Changes to a minibinder against an ASCH domain-containing protein

The target was an ASCH domain-containing protein from Desulfovibrionaceae: MKAISVRQPWASFLAGGGKSVECRTWRCNYRGPLLICSSKGDYPINDGLIAPGGMGLGVVELVDVLPMTKADVPAAMLFDDDVEDALKGFAWHVKPLYEVIPFPVKGKLNFFEVDDALLKRLPDGYEDHCDYMYQQGLRWKDEDDPLTLEEFLEQQGLV

The starting design was a 91-residue minibinder: GEAEDAAIQAAKVQHVKDFVAKLEAEGGGLREYYLHNLELWFMEHLLPRLRARRDASRDPDIRASYNDIIDDAQDLIAKIQRLIGEIEAAR

Here is the predicted structure of the unmutated complex.
Amino acid sequence: MKAISVRQPWASFLAGGGKSVECRTWRCNYRGPLLICSSKGDYPINDGLIAPGGMGLGVVELVDVLPMTKADVPAAMLFDDDVEDALKGFAWHVKPLYEVIPFPVKGKLNFFEVDDALLKRLPDGYEDHCDYMYQQGLRWKDEDDPLTLEEFLEQQGLV
Amino acid sequence: GEAEDAAIQAAKVQHVKDFVAKLEAEGGGLREYYLHNLELWFMEHLLPRLRARRDASRDPDIRASYNDIIDDAQDLIAKIQRLIGEIEAAR
Repeated sequence: MKAISVRQPWASFLAGGGKSVECRTWRCNYRGPLLICSSKGDYPINDGLIAPGGMGLGVVELVDVLPMTKADVPAAMLFDDDVEDALKGFAWHVKPLYEVIPFPVKGKLNFFEVDDALLKRLPDGYEDHCDYMYQQGLRWKDEDDPLTLEEFLEQQGLV
Repeated sequence: GEAEDAAIQAAKVQHVKDFVAKLEAEGGGLREYYLHNLELWFMEHLLPRLRARRDASRDPDIRASYNDIIDDAQDLIAKIQRLIGEIEAAR
């Protein structure tokens, strides 16, 4: 499977379908299935949840690659600081296909290949890849004795 | 100009509103953990930048436009928080 690496939280937004434009400085002729992988570094979110880093998350369809315009900014979920540079590049239009059971991936610049045998569709009974990771024990807050985000990061050796 | 920039910010808020409405309409359970991620993205990243853009403008009409966008973003955050609370209460 052809893959790209994306920073969190945008990797999770792409895999889940909330972000439908990915911004790149380069274009390509490839169209079709594209595995979205998260870059190194977990992204802490509320209630002990993590958007996982360094993982394959989900497959999208790369539908088109066009010069980036201001009309693409909302679907790209860009911060204002990133817009000027993004407008010099290309808008990669994607549609979500399916999420996978997150698996470790060492990403590379540009395109890289991942063995299709590693792609297992997210089972029924999980809402998304973040829910899967949480139910497998990847969390920083106990329901009965909740940690603060700072305490969780200290316990994990991340601060 | 500033009017076009404000329209882009309004469209960013509307994009997320449409996505949340799509999640609600899909049936079954809501994506609780996805809603948490959207809430954090709005609170930590979008709202502070909207406020900074409003505060940097000297044009009263542009400032009013950003106040409307900020109100819409706050209403959406409140909706996301209510949806999360409903999911948690149903467990």

The binder's first helix lay along target Lys70 to Ala75 and the Gly17–Gly18 loop. Its second helix met a hydrophobic surface around target Phe13, Ile45 and Phe79, bordered by the acidic Asp80 and Asp81. All structures and effects on binding were computed, and none was tested experimentally. Each step altered the working design, the best binder so far, and only improvements were carried forward.

Step 1. Asparagine was put in place of Phe19, which lay against target Gly17 and Gly18. Of the two, the working design was predicted to be the better binder by far. The variant had no reliable pose. Glycines leave the backbone exposed, and a small polar amide probably covered it less well than a flat ring.

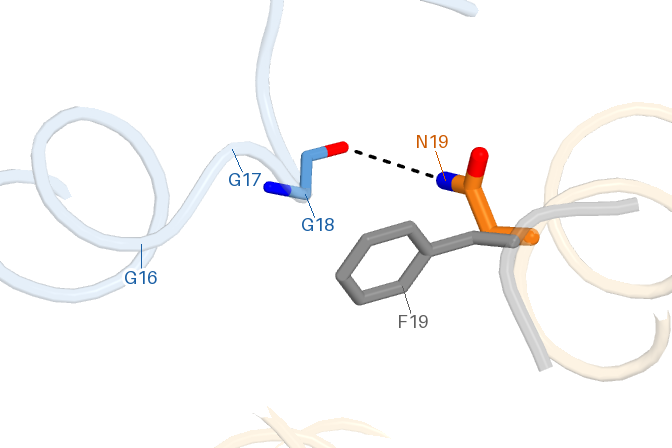
Asparagine in place of Phe19 near target Gly16, Gly17 and Gly18, with the old side chain gray, the new one orange and target residues blue. These views use one predicted model apiece and draw its polar contacts as dashes; some don't hold up in repeat predictions, and the text doesn't count them.

Step 2. Serine went in place of Val16, which grazed target Met77. The model suggested much higher affinity, and this became the working design. Ser16 made no lasting target contact, but binder Phe19 reached target Gly16 and binder Leu30 met target Glu99 and Leu122, while binder Arg31 lost its polar links. The smaller residue may have let the helices settle differently.

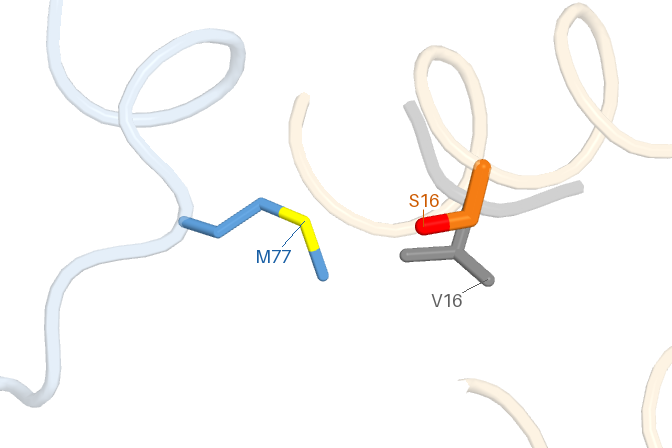
Serine in place of Val16, with target Met77.

Step 3. Tyrosine was put in place of His15, alanine in place of Lys22 and isoleucine in place of Arg53. His15 had hydrogen-bonded to the target's Gly18 backbone and touched its Pro74 and Ala75; Lys22 had brushed target Pro96, and Arg53 had paired with target Asp80. In prediction, the mutant looked like a large step backward. No dependable pose emerged. Losing the histidine's fit or the salt bridge could have contributed, but neither was tested alone.

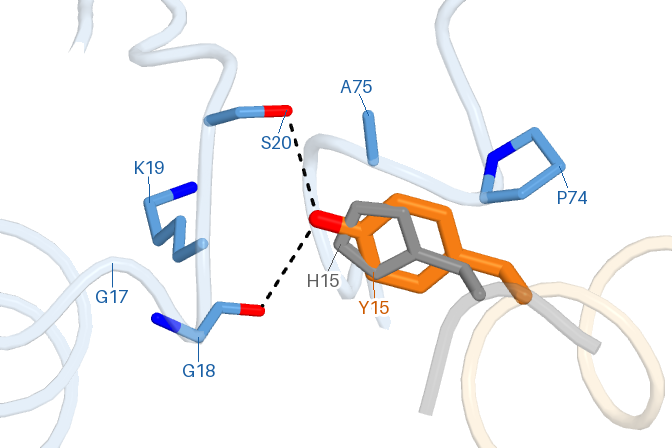
Tyrosine in place of His15, with target Gly18, Pro74 and Ala75.

Step 4. Asparagine went in place of Gly28, leucine in place of Tyr33 and tyrosine in place of Leu40. On the target, Gly28 had skimmed Glu127, Tyr33 had hydrogen-bonded to Ser12 and touched Ile45, and Leu40 had rested on Tyr43 and Ile45. As a result, much predicted affinity was lost. The complex could not be placed with confidence. Leucine lacks a hydroxyl and Tyr40 may have crowded its neighbors, though the effects were inseparable.

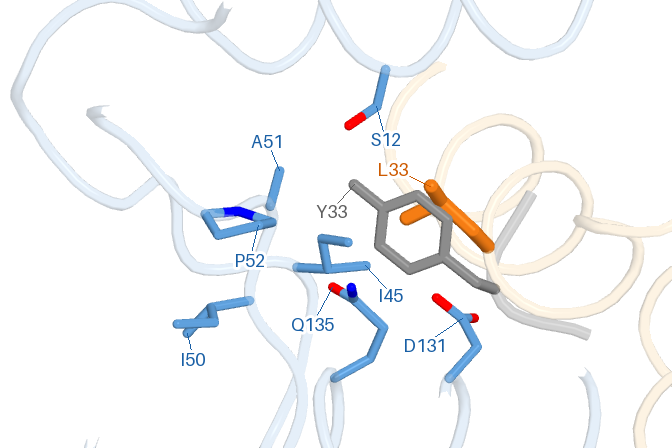
Leucine in place of Tyr33, overlaid on the earlier pose, with target Ser12 and Ile45.

Step 5. Asparagine was again put in place of Phe19, which now covered target Gly16 through Gly18. The working design was by a wide margin the better predicted binder of the two. The pose was again uncertain, reinforcing the inference that this loop needed a broad nonpolar cover.

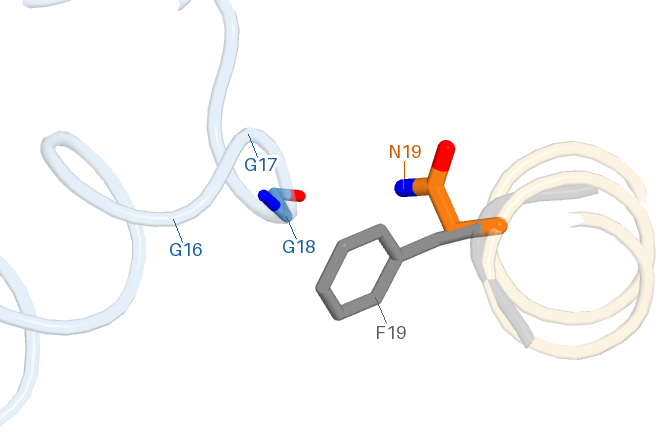
Asparagine in place of Phe19, overlaid on the earlier pose, with target Gly16 to Gly18.

Step 6. Leucine went in place of Ile8, tryptophan in place of Ala11 and glycine in place of Tyr33. Ile8 had touched target Lys70 and Val73, Ala11 target Pro74, and Tyr33 target Ser12 and Ile45. The model suggested far lower affinity and gave no trustworthy pose. Glycine strips away the ring and can loosen a helix, while tryptophan may have been too bulky; the cause remained unresolved.

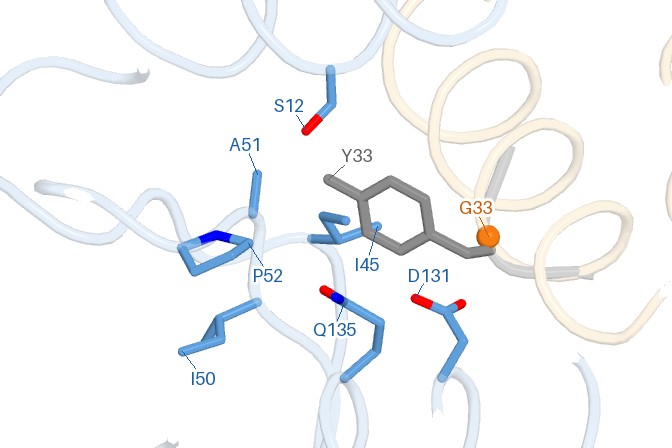
Glycine in place of Tyr33, overlaid on the earlier pose, with target Ser12 and Ile45.

Step 7. Aspartate was put in place of Gln9, tyrosine in place of Phe42 and arginine in place of His45. Gln9 had grazed target Asp80, Phe42 had no stable target contact, and His45 had hydrogen-bonded to target Tyr43 and touched Phe79. The mutant looked like a predicted improvement and became the working design. In a shifted pose, Tyr42 lay against target Trp10, Met77 and Phe79, Arg45 retained the Phe79 contact, and Asp9 had no steady partner. Binder Trp41 also reached target Tyr43 and Ile45. Fuller aromatic packing plausibly helped, although no change could be credited alone.

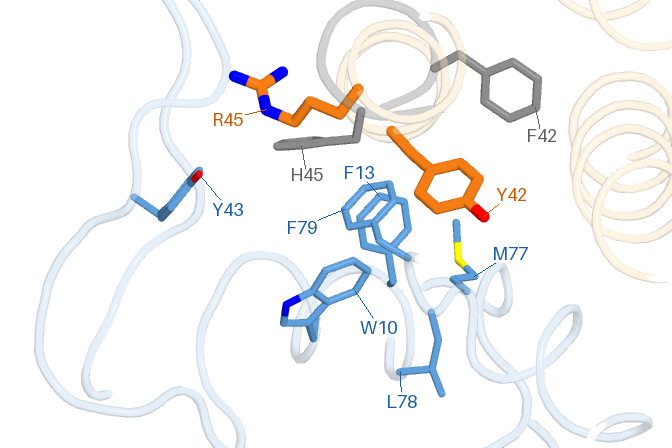
Tyrosine in place of Phe42 and arginine in place of His45, with target Trp10, Tyr43, Met77 and Phe79.

Step 8. Glutamine went in place of Glu39, which lightly touched target Phe13 and Met77. Predicted affinity was neither gained nor lost. Gln39 kept the same marginal contacts, so the charge apparently mattered little.

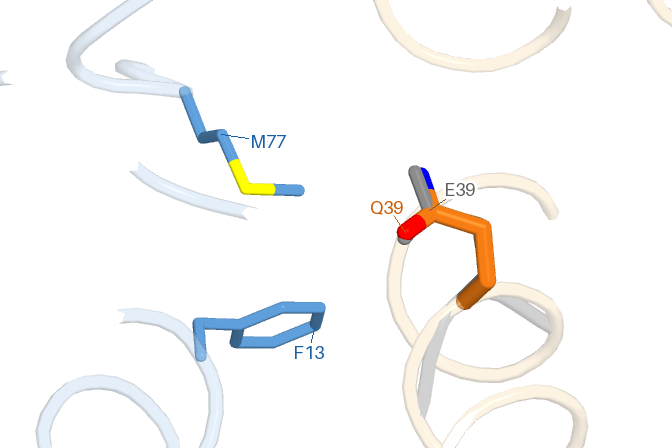
Glutamine in place of Glu39, with target Phe13 and Met77.

Step 9. Tyrosine was put in place of Arg49, which lay on target Phe79 and formed salt bridges with Asp80 and Asp81. Of the two, the working design was predicted to bind much better. Tyr49 hydrogen-bonded to Asp80, but the pose moved and binder Trp41 left target Phe13 and Ile45. A neutral ring probably suited this acidic edge less well than a flexible cation.

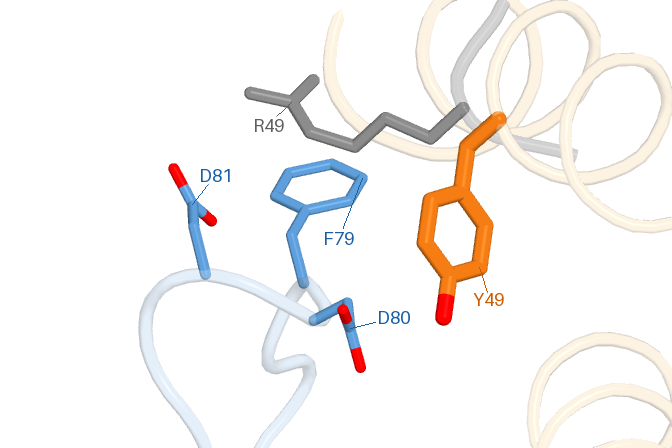
Tyrosine in place of Arg49, with target Phe79, Asp80 and Asp81.

Step 10. Glutamine went in place of Asp5, which brushed target Lys70. The model left affinity about where it was. Gln5 grazed target Asp80 instead. Binder Arg49 lost its salt bridges while binder Lys12 gained one with Asp80, perhaps in compensation.

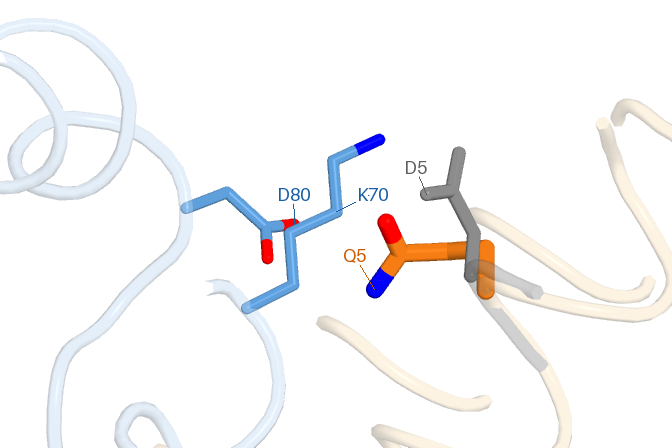
Glutamine in place of Asp5, with target Lys70 and Asp80.

Step 11. Valine was put in place of Glu4, isoleucine in place of Leu30 and phenylalanine in place of Asn37. On the target, Glu4 had paired with Lys70, Leu30 had skimmed Cys130, and Asn37 had hydrogen-bonded to Asn46 and touched Leu49. The modeled mutant looked like a major setback. Val4 and Ile30 had no steady contacts, while Phe37 met target Pro9, Trp10, Tyr43 and Phe79 in a displaced pose. Binder Ile8 and Ala11 left target Pro74, so the new ring's packing may have come at the first helix's expense.

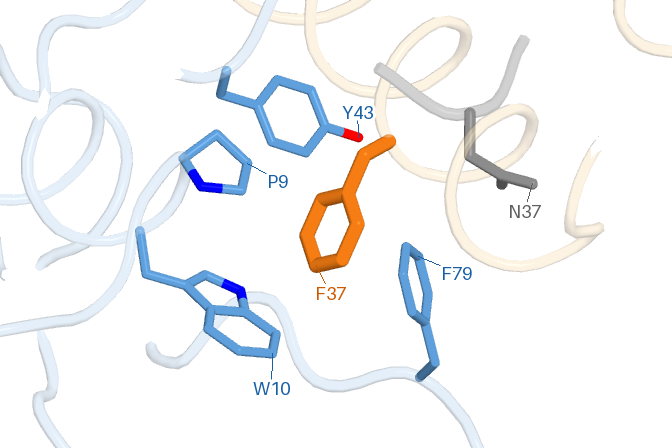
Phenylalanine in place of Asn37, with the old binder overlaid on the new pose, beside target Pro9, Trp10, Tyr43 and Phe79.

Step 12. Arginine went in place of Lys12, aspartate in place of Tyr42 and histidine in place of Arg45. Lys12 had touched target Pro74 and hydrogen-bonded to the Leu78 backbone; Tyr42 had covered target Trp10, Met77 and Phe79, and Arg45 also lay on Phe79. Predicted affinity fell sharply, and no credible pose remained. Histidine had occupied position 45 before, so a carboxylate facing the hydrophobic patch was a likelier, though unproven, cause.

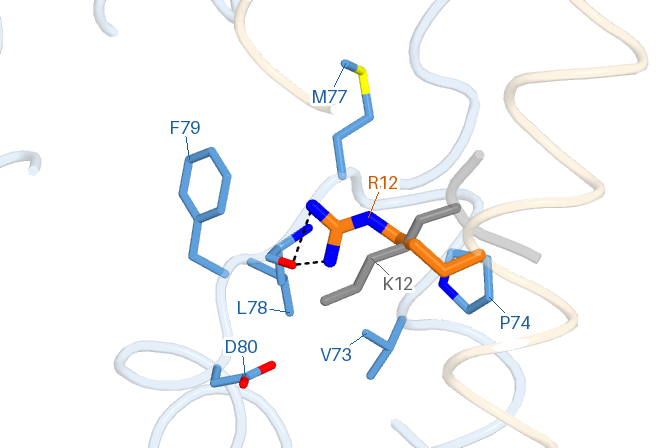
Arginine in place of Lys12, with target Pro74, Leu78 and Asp80.

Step 13. Serine was put in place of Glu4, the salt-bridge partner of target Lys70. Neither design was predicted to be the better binder. Ser4 lost the contact, suggesting that this peripheral ion pair was dispensable and that its loss alone did not explain step 11.

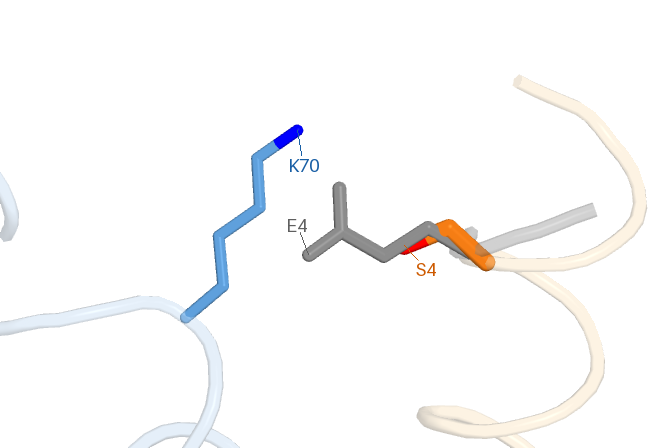
Serine in place of Glu4, with target Lys70.

Step 14. Tryptophan went in place of Ile8, which rested on target Lys70, Val73 and Pro74. The model suggested essentially unchanged affinity. Trp8 touched target Lys70, Ala71 and Pro74, apparently exchanging contacts without profiting from its size.

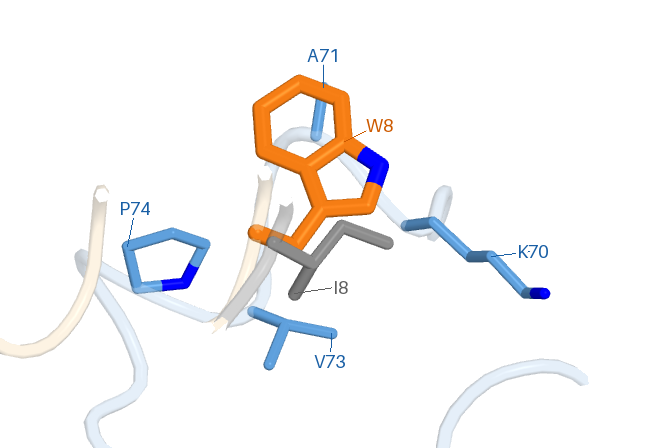
Tryptophan in place of Ile8, with target Lys70, Ala71, Val73 and Pro74.

Step 15. Asparagine was put in place of Gly29, a loop residue grazing target Glu127. In prediction, the mutant looked like a draw. Asn29 merely brushed target Tyr126, probably too far out on the rim to matter.

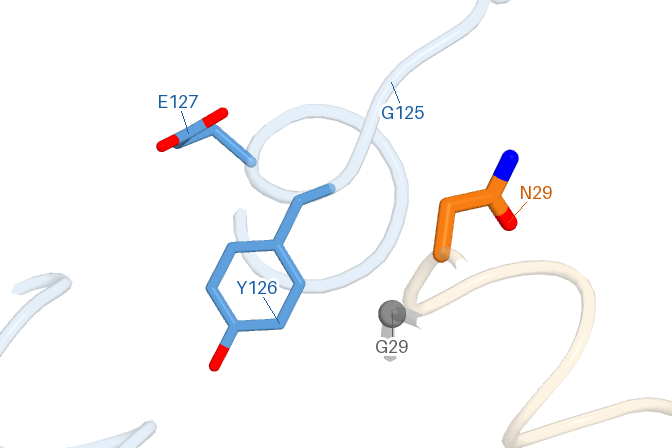
Asparagine in place of Gly29, with target Tyr126 and Glu127.

Step 16. Methionine went in place of Ala11, aspartate in place of Glu32 and isoleucine in place of Leu35. Ala11 had touched target Pro74 and Leu35 target Gly16, while Glu32 had no steady partner. Computed affinity was neither gained nor lost. Met11 kept its contact, Asp32 stayed free and Ile35 only skimmed target Gly16 and Glu99. Each change preserved the side chain's character, which may explain the tolerance.

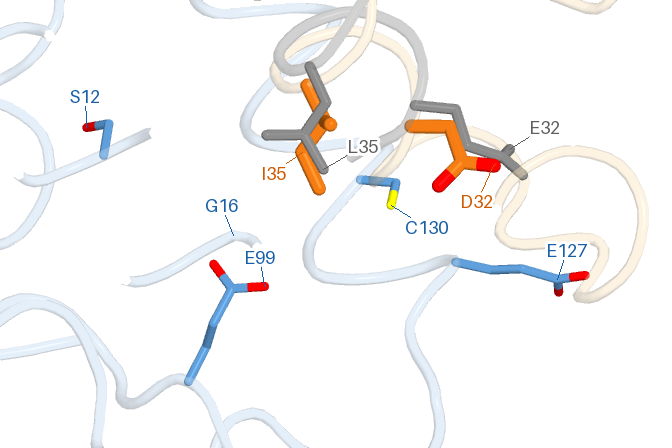
Isoleucine in place of Leu35 and aspartate in place of Glu32, with target Gly16, Glu99 and Glu127.

Step 17. Isoleucine was put in place of Ala11, which sat against target Pro74. Neither design emerged as the better predicted binder. Ile11 still touched Pro74, while binder His15 lost its hydrogen bond to target Gly18. The extra bulk seemed to bring no net benefit.

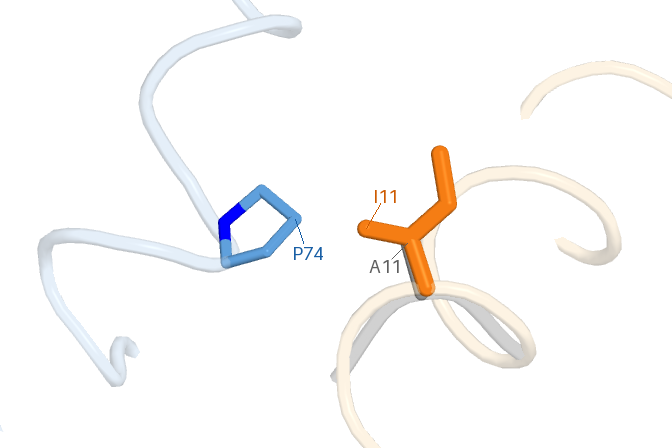
Isoleucine in place of Ala11, with target Pro74.

The best design was that of step 7, carrying Asp9, Ser16, Tyr42 and Arg45. It had a confidently modeled interface and was predicted to bind far better than the start.

Its sequence was: GEAEDAAIDAAKVQHSKDFVAKLEAEGGGLREYYLHNLELWYMERLLPRLRARRDASRDPDIRASYNDIIDDAQDLIAKIQRLIGEIEAAR

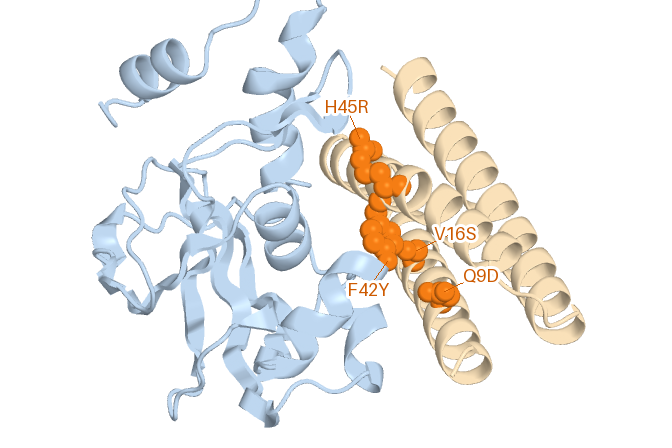
The final complex, with the target pale blue, the binder pale orange and side chains differing from the start as orange spheres.

The predictions favored a binder with aromatic Trp41 and Tyr42, supported by Leu38, over the target's Trp10, Phe13, Ile45 and Phe79, and with Phe19 across its glycine loop. Binder Arg49 and Arg53 supplied positive charge to the target's Asp80 and Asp81. On the first helix, serine was preferred to valine at 16, and nonpolar residues at 8 and 11 joined Lys12 and His15 around target Pro74, with no gain from enlarging 8 or 11. Binder positions 4, 5, 29 and 39 tolerated the polar replacements tried singly. The clearest changes to avoid were asparagine at 19 and tyrosine at 49. Combined changes also cautioned, less certainly, against aspartate at 42, phenylalanine at 37 and removal of the Tyr33 ring.